Designing a nanobody against a GIY-YIG domain

A protein surface that mixes nonpolar side chains with charges of both signs poses a chemical dilemma. Covering the nonpolar groups is favorable, but it also strips water from their polar neighbors, which then need new partners. Our target, a GIY-YIG domain-containing protein from candidate-phyla bacteria, presents such a surface across strands and helices. Every structure here is a model, so every effect on binding is a prediction rather than a measurement.

Target sequence: MKALIYILQFKKSGRFYVGSTTNLERRIRQHKRKHTATTNRFGDFDVVFTQEIESLERARWAEMKIKSWKRRDFIEKIIKDDKISFLEE

Starting nanobody: QVQLVESGGGLVQAGGSLRLSCAASGSNFKKHYAGWYRQAPGKQRELVAAILPSGVALYADSVKGRFTISRDNAKNTVYLQMNSLKPGDTAVYYCNLRRYLGPSVEEYWGQGTQVTVSS

Here is the predicted structure of the unmutated complex.
């Protein structure tokens, strides 16, 4: 079953959230509900990156690797490049 | 610099359809988040639909099932097919492109095209 890695950027704080899912539309609605208290736009975040991954297991592995970096600039590079380079090796 | 040219707006009866187009001049269109926003008189500008470089589309609840966003990267064009139009869809519709470059964001807006839905 194919999956996606995605990155959100919260508009106010600028912070990134990295996630993986098999259904992005449903997952985005869940994120909107968590952040809905005072605004009713497409939530308080943008979806700034997506990449299709062959399986959920591989997507979750990649998600964990990206989160372990704890480096904003590495996430920014993924977004600028529009790809996760270590997945192409 | 990217320039955006919108077309396809106009007057239509309720229940009718329109197709908006936004042609972009410039490089890297395929890497841009593309979207349509609208603003009715006295209201704040709101996002209607967005389409990511991956082709994933997101919609405002008020238009889901009636509107379809699409992109043609070969023609540097984003489209909004609007079906089952209602008077409440009356607004100026704006094309928007965004590209995230890490710490900075490139953002471009069209001049807007009027959509008027009569009862």
């Amino acid at each position: 079953m194919k999956a996606l890695i995605y990155i959100l950027q919260f508009k106010k704080s600028g912070r990134f959230y990295v996630g993986s899912t098999t259904n992005l539309e449903r997952r985005i609605r869940q994120h909107k509900r968590k952040h809905t208290a005072t605004t009713n736009r497409f939530g308080d975040f943008d979806v700034v990156f997506t990449q299709e991954i062959e399986s959920l297991e591989r997507a979750r592995w990649a998600e964990m690797k990206i989160k372990s970096w704890k480096r904003r600039d590495f996430i920014e590079k993924i977004i600028k490049d529009d790809k996760i380079s270590f997945l192409e090796e | 610099q990217v320039q955006l040219v919108e077309s396809g707006g106009g007057l239509v009866q309720a229940g009718g359809s329109l197709r908006l187009s936004c042609a972009a001049s410039g490089s890297n269109f395929k890497k841009h988040y593309a979207g349509w926003y609208r603003q009715a008189p006295g209201k704040q500008r709101e996002l209607v639909a967005a389409i990511l470089p991956s082709g994933v589309a997101l919609y405002a609840d008020s238009v889901k099932g009636r509107f379809t966003i699409s992109r043609d990267n070969a023609k540097n064009t984003v489209y909004l097919q609007m079906n089952s139009l209602k008077p409440g869809d009356t607004a100026v519709y704006y094309c928007n492109l965004r590209r995230y470059l890490g710490p900075s964001v490139e953002e471009y807006w069209g001049q807007g095209t009027q959509v008027t839905v009569s009862s």

Residues are numbered sequentially along each chain, without an antibody numbering scheme. Swaps are always in the binder, mostly in its three recognition loops, CDR1, CDR2 and CDR3. Each mutant is made from, and compared with, the best design so far, called the incumbent. The first incumbent is the starting nanobody, which has no reliable modeled placement on the target.

1. With P103R in CDR3, predicted affinity increases. The binder now settles into a defined position, with Arg103 lying against the target's helical Glu76. Arginine brings a long, positive side chain to this acid, and removing proline also frees the loop's backbone. Either effect could help, and the mutant becomes the incumbent.

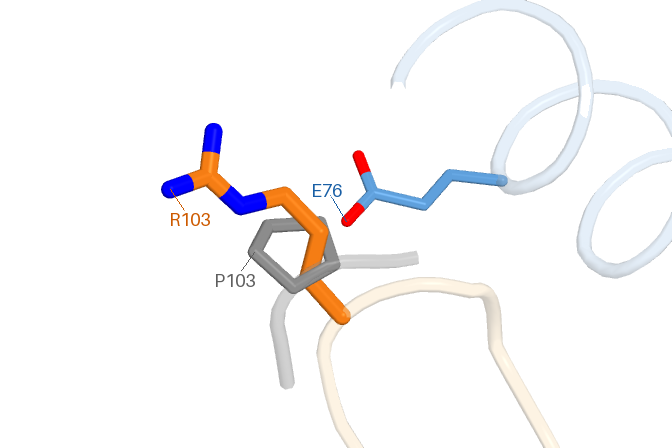
P103R beside the target's Glu76, with the old side chain in gray, the new one in orange and target residues in blue. The close-ups each come from a single predicted structure, whose polar contacts are dashed; the text counts only contacts that most of the models share.

2. The L52N/G102N mutant is predicted to bind much more weakly. In the incumbent, Leu52 of CDR2 rests on the target's Thr50, and Gly102 of CDR3 grazes the target's Glu76, Ile79 and Lys80. The mutant has no dependable docking position. Asparagine may be too polar to replace the leucine or too large to replace the glycine, but the pair cannot tell us which.

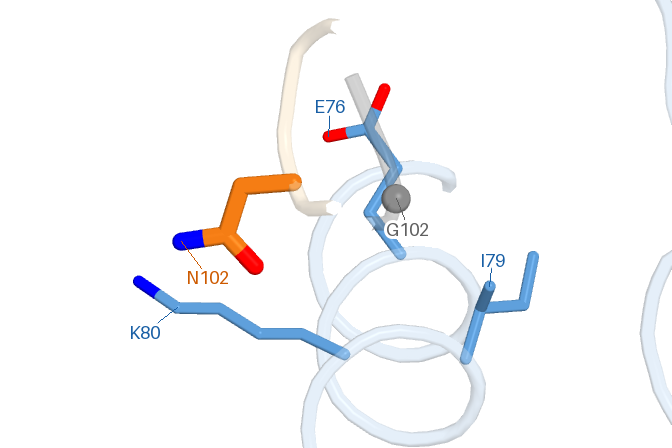
G102N, laid onto the incumbent's pose, with the target's Glu76, Ile79 and Lys80.

3. For K31R/A34P, both in CDR1, predicted affinity decreases sharply. Binder Lys31 only brushes the target's Asp82 and Ala34 makes no lasting contact, yet the modeled complex becomes uncertain. Arginine preserves the charge, whereas proline removes a backbone hydrogen-bond donor and restricts the chain. A distorted binder is thus a plausible, untested explanation.

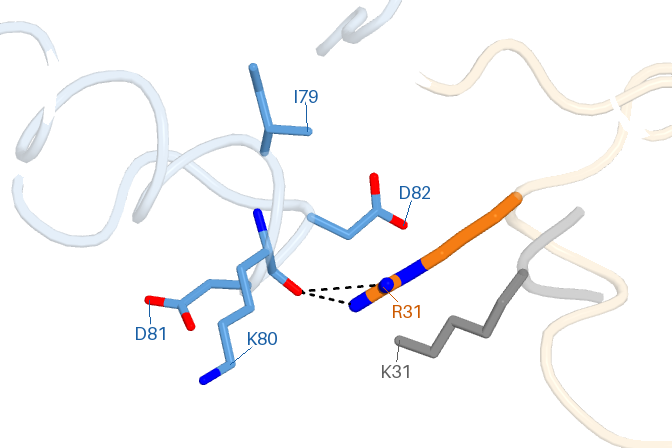
K31R with the target's Ile79, Lys80, Asp81 and Asp82.

4. S54V/A57G, in CDR2, is predicted to bind far more tightly. Ser54 grazes the target's Thr50, and the nonpolar valine reaches lightly to its Leu4 as well. Position 57 stays at the margin of the target's Glu25, but binder Val56 now packs against that residue. Meanwhile, binder Asp61 and Lys64 lose salt bridges to the target's Arg29 and Glu25, respectively. The loop may be seating better, though neither swap can take sole credit. Both are carried forward.

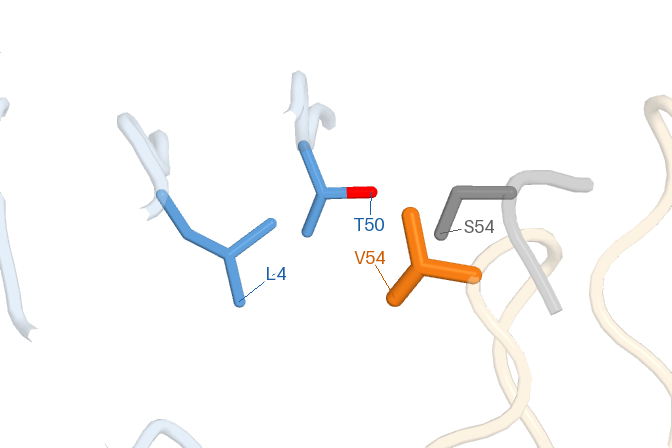
S54V with the target's Leu4 and Thr50.

5. Y33H/Y100I brings a large decrease in predicted affinity. Both tyrosines engage one target strand. Tyr33 in CDR1 hydrogen-bonds to the backbone of the target's Val47 and Phe49 and packs against its Val47 and Val48, while Tyr100 in CDR3 covers its Asp46 and Val48. With both replaced by smaller side chains, no convincing complex remains. We cannot divide the loss between them.

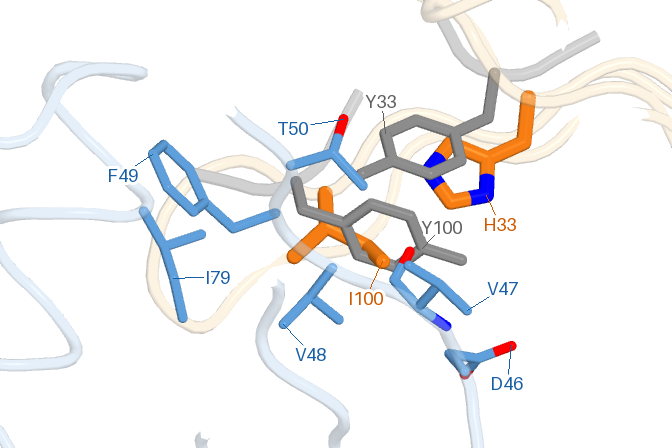
Y33H/Y100I with the target's Asp46, Val47, Val48 and Phe49.

6. The mutant Y33F/R103S is predicted to bind more weakly. Phe33 still packs on the target's Val47 and Val48, but it lacks the hydroxyl and loses both backbone hydrogen bonds. In this incumbent Arg103 forms a salt bridge with the target's Glu76, which the short, neutral serine scarcely reaches. Each swap gives up polar pairing, so both may contribute.

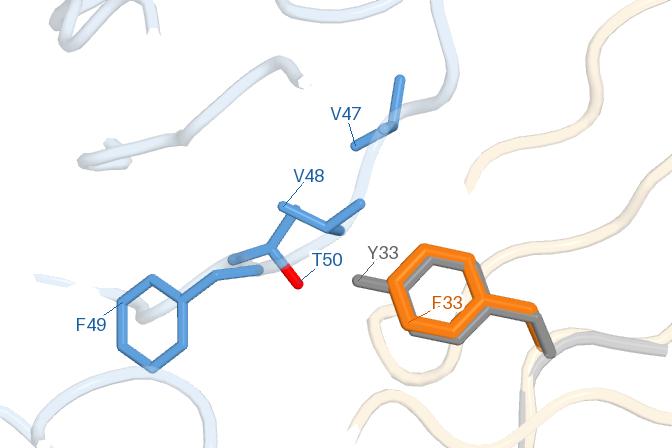
Y33F with the target's Val47, Val48, Phe49 and Thr50.

7. H32Y leaves predicted affinity essentially unchanged. Neither side chain at this CDR1 position holds a contact with the target, so the larger ring has nothing to work on. A salt bridge from binder Lys64 to the target's Glu25 returns without evident benefit. The incumbent stays.

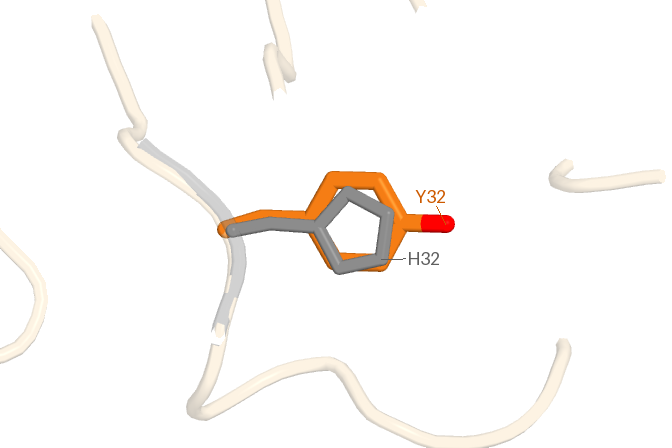
H32Y, with no target residue close enough to be drawn.

8. Predicted affinity decreases with V56Y/L58F, which puts two aromatic rings in CDR2. Tyr56 meets the same target residues as the valine, the helical Leu24 and Glu25. Leu58 packs on the target's Glu25 and Ile28, whereas Phe58 keeps only Ile28. The added bulk finds no new packing partner, suggesting that compact aliphatic groups fit this helix better.

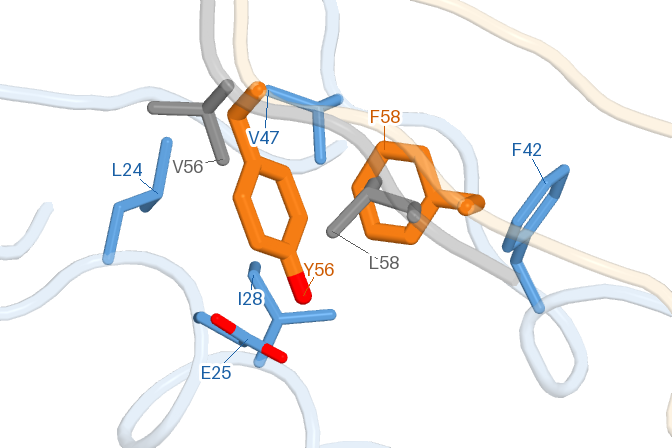
V56Y/L58F with the target's Leu24, Glu25 and Ile28.

9. G57H/R103E is predicted to bind far more weakly. His57 in CDR2 remains as peripheral to the target's Glu25 as the glycine. In CDR3, however, the salt bridge to the target's Glu76 gives way to two neighboring negative charges. Repulsion is the most evident explanation, although losing glycine's flexibility could add to it.

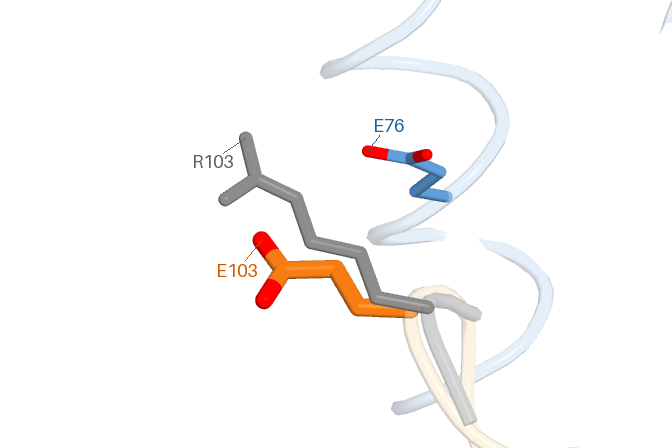
R103E beside the target's Glu76.

10. With Y59H in CDR2, predicted affinity holds about level. The tyrosine skims the target's Glu25 and Lys32, and the histidine skims its Glu25 and Arg29, so one marginal arrangement replaces another. Binder Tyr33 also loses its hydrogen bond to the target's Val47, a reminder that a single modeled bond need not decide the outcome. The swap is not kept.

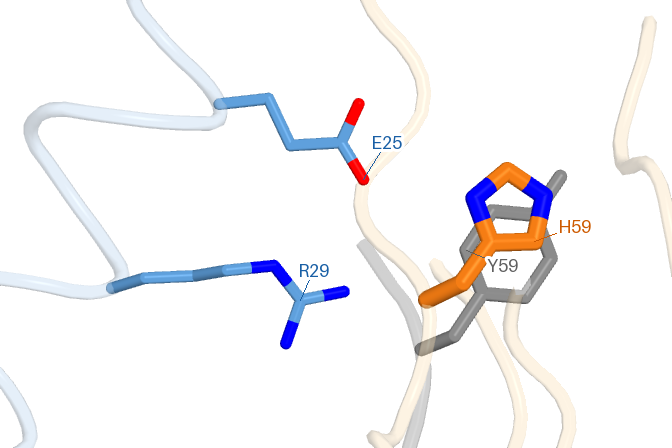
Y59H with the target's Glu25 and Arg29.

11. For Y33F/G102K, predicted affinity decreases steeply. Phenylalanine again removes the hydroxyl that bonds to the target's backbone. Lysine puts a long, positive chain where Gly102 lightly touches the target's Phe16, Glu76, Ile79 and Lys80. The complex is no longer well defined, whereas it survives Y33F in mutant 6. Together with mutant 2, this hints that position 102 has little room for a side chain.

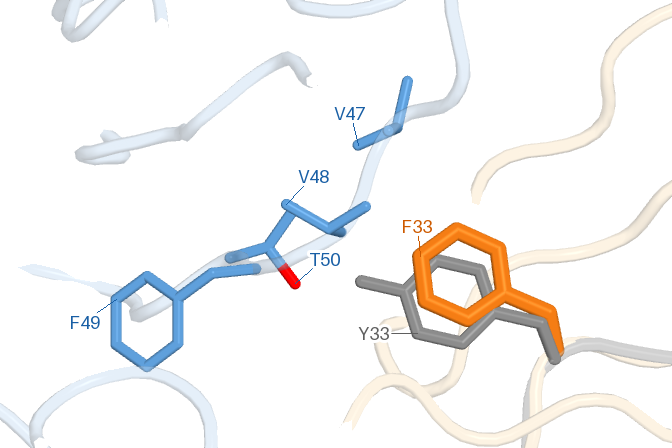
Y33F, laid onto the incumbent's pose, with the target's Val47, Val48 and Phe49.

12. The L52Y/R103W mutant is predicted to bind much more weakly. Leu52 here packs on the target's Val47, and tyrosine extends to its Leu24 too. Trp103, though, keeps no steady contact, forfeiting the salt bridge to the target's Glu76. Elsewhere, binder Val56 releases the target's Glu25, Val54 gains packing on the target's Leu4, and binder Tyr59 and Asp61 bond to the target's Arg29. These gains apparently cannot offset the lost charge pair, or perhaps crowding at position 52.

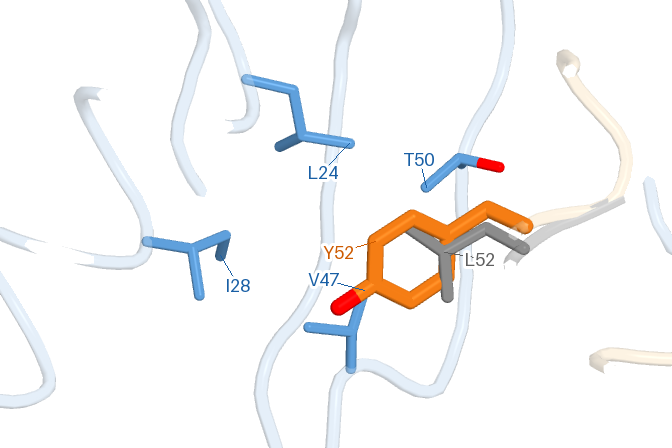
L52Y with the target's Leu24, Ile28, Val47 and Thr50.

13. With Y33H/E106L, predicted affinity increases. His33 keeps a hydrogen bond to the backbone of the target's Val47, while giving up the bond to its Phe49 and the tyrosine's packing. Binder Val54 now packs on the target's Leu4. Position 106 in CDR3 has no stable contact before or after, so any effect of removing its charge is presumably indirect. The contacts explain the gain only partly, and neither swap is isolated. This mutant takes over as incumbent, and its success points to Y100I as the likelier problem in mutant 5.

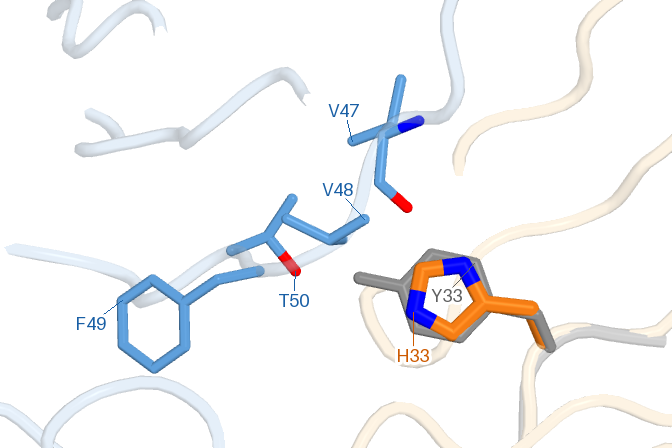
Y33H with the target's Val47, Val48, Phe49 and Thr50.

14. K31I/V56F is predicted to bind more weakly. Position 31 still only brushes the target's Asp82, now without a complementary charge. Phe56 spreads over the target's Leu24, Glu25 and Ile28, where the valine in this incumbent packs on Leu24 alone. However, binder Val54 loses the target's Leu4, and binder Leu58 loses the target's Glu25. The ring may win its contacts at its neighbors' expense, outweighing any relief as binder Lys64 parts from the target's like-charged Arg29.

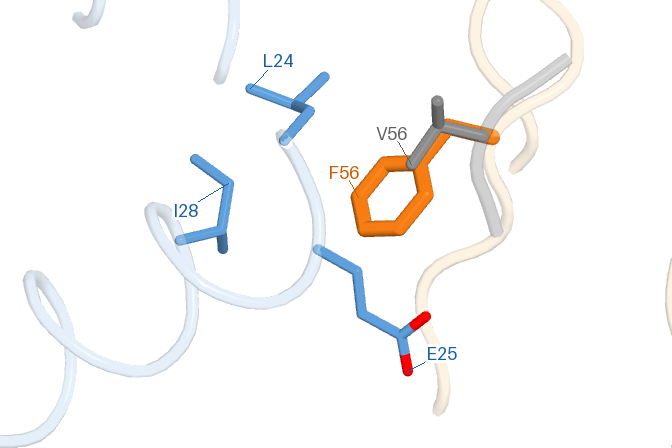
V56F with the target's Leu24, Glu25 and Ile28.

15. Under G57R/Y100K, predicted affinity decreases greatly. Both new positive charges might seem useful, since Gly57 lies near the target's Glu25 and Tyr100 rests on its Asp46 and Val48. Yet the mutant cannot be placed with confidence. Flexible lysine is probably a poor substitute for a flat ring, and arginine may disturb CDR2.

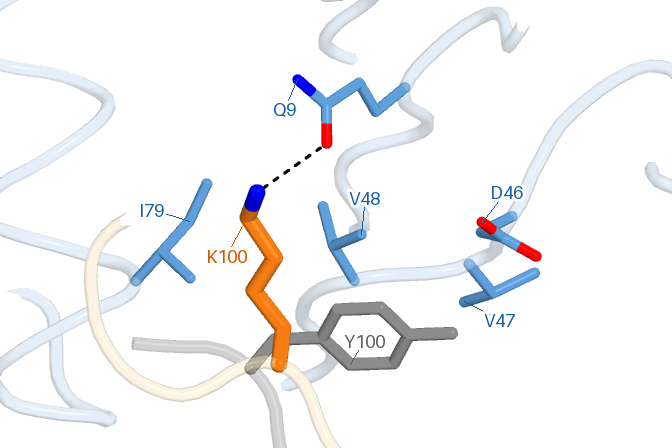
Y100K with the target's Asp46, Val47 and Val48.

16. Y59H/L101R is predicted to bind more weakly. Position 59 trades a glancing contact with the target's Glu25 for a backbone hydrogen bond to its Arg29. In CDR3, Leu101 lightly touches the target's Glu76, Ile79 and Lys80, and arginine retains only the last two. Y59H alone makes little difference in the earlier incumbent, so suspicion falls on Arg101, which may suit this patch less well than a nonpolar group.

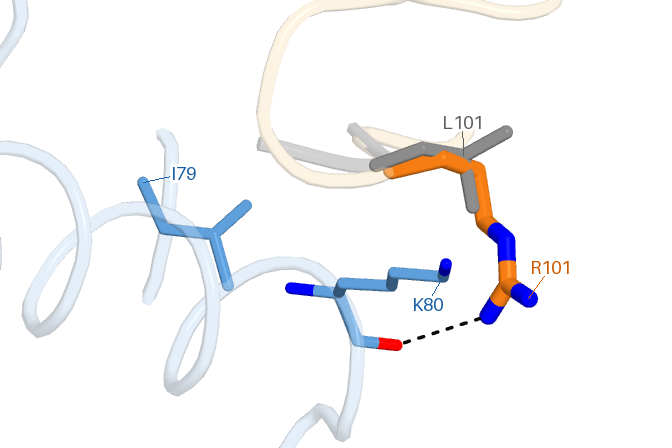
L101R with the target's Ile79 and Lys80.

17. The single swap Y100N produces a large decrease in predicted affinity. Tyrosine's packing on the target's Asp46 and Val48 is gone, and with it any trustworthy binding geometry. Here the loss belongs to one position. Isoleucine and lysine accompany the same collapse, so we infer that the broad aromatic ring supplies something that aliphatic, charged and small polar groups do not.

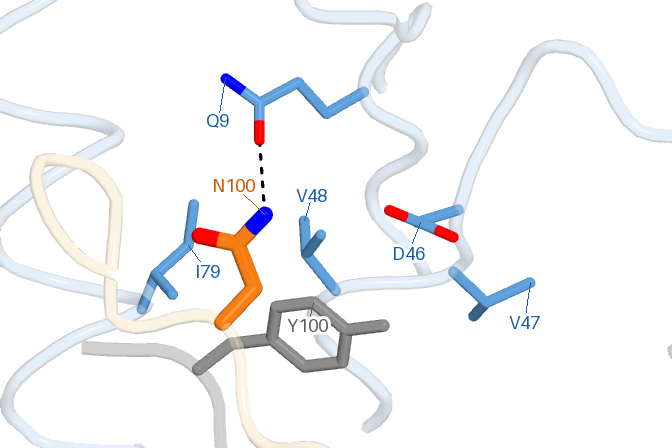
Y100N with the target's Asp46, Val47 and Val48.

18. H33F/V56R is predicted to bind far more weakly. Phenylalanine cannot reproduce the hydrogen bond from His33 to the backbone of the target's Val47, and arginine brings bulk and charge where Val56 rests on the target's nonpolar Leu24. Either change could explain why the model no longer finds a secure position for the binder.

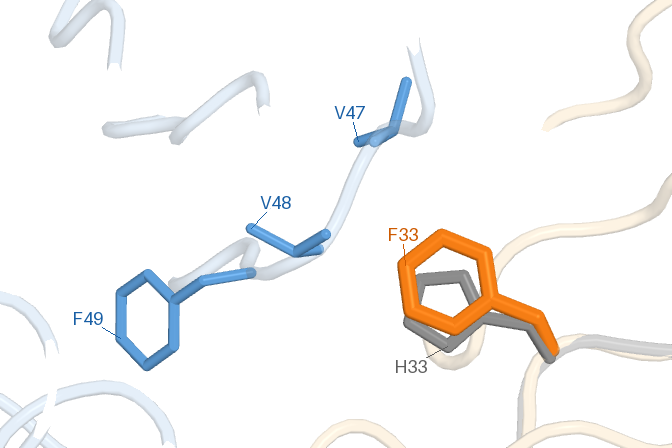
H33F, laid onto the incumbent's pose, with the target's Val47, Val48 and Phe49.

19. With K31Y/L101E, predicted affinity decreases markedly. Tyr31 remains at the fringe of the target's Asp82. Glu101 grazes the target's Ile79 and Lys80 without forming a salt bridge, and no longer touches its Glu76. Binder Val54 also loses its packing on the target's Leu4. Either charge at position 101 thus accompanies a decline, perhaps because it lacks a partner, but these light contacts hardly account for so large an effect.

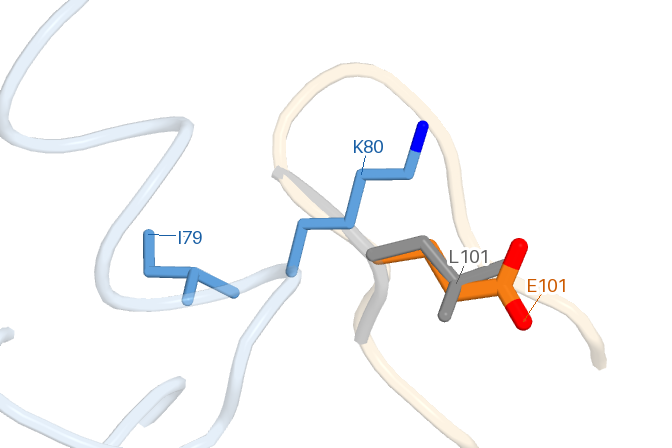
L101E with the target's Ile79 and Lys80.

The best design overall is mutant 13, which carries Y33H/S54V/A57G/P103R/E106L. It is predicted to bind far more tightly than the starting nanobody, although confidence in its modeled interface is only moderate.

Final nanobody: QVQLVESGGGLVQAGGSLRLSCAASGSNFKKHHAGWYRQAPGKQRELVAAILPVGVGLYADSVKGRFTISRDNAKNTVYLQMNSLKPGDTAVYYCNLRRYLGRSVLEYWGQGTQVTVSS

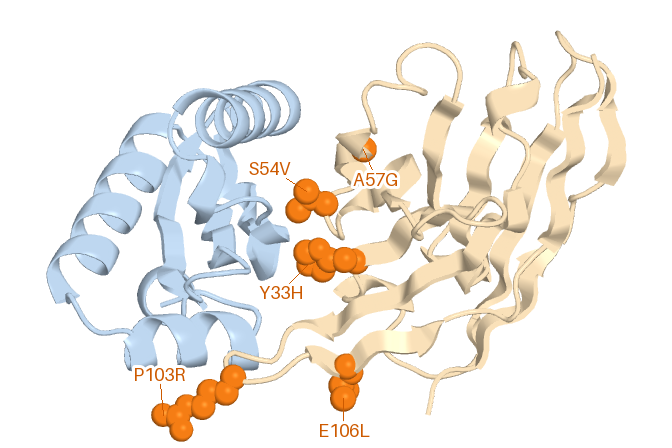
The whole final complex, with the target in pale blue, the binder in pale orange and the side chains that differ from the start as orange spheres.

What does this target want from a binder? The predictions most clearly favor two CDR3 residues, each tested by a single swap: a tyrosine at 100 to cover the target's Asp46 and Val48, and an arginine at 103 to pair with its Glu76. Binder Arg98, never varied, adds a salt bridge to the target's Asp46. At CDR1 position 33, they favor a ring that can hydrogen-bond to the target's strand backbone, with histidine in the best design.

In CDR2, the models prefer modest aliphatic side chains, although the evidence comes from paired swaps. Leu52 meets the target's Val47, Val54 its Leu4, Thr50 and Glu52, Val56 its Leu24, and Leu58 its Glu25 and Ile28. Glycine is favored at binder positions 57 and 102, and leucine at 101.

The predictions argue against replacing Tyr100, removing or reversing the charge at 103 and, more tentatively, placing phenylalanine at 33, bulky groups at 56 or charges at 101. Two like-charge approaches remain unresolved, binder Lys64 near the target's Arg29 and binder Arg98 near the target's Lys11. Overall, the models favor a well-fitting nonpolar surface with a few well-placed polar partners over added bulk or charge.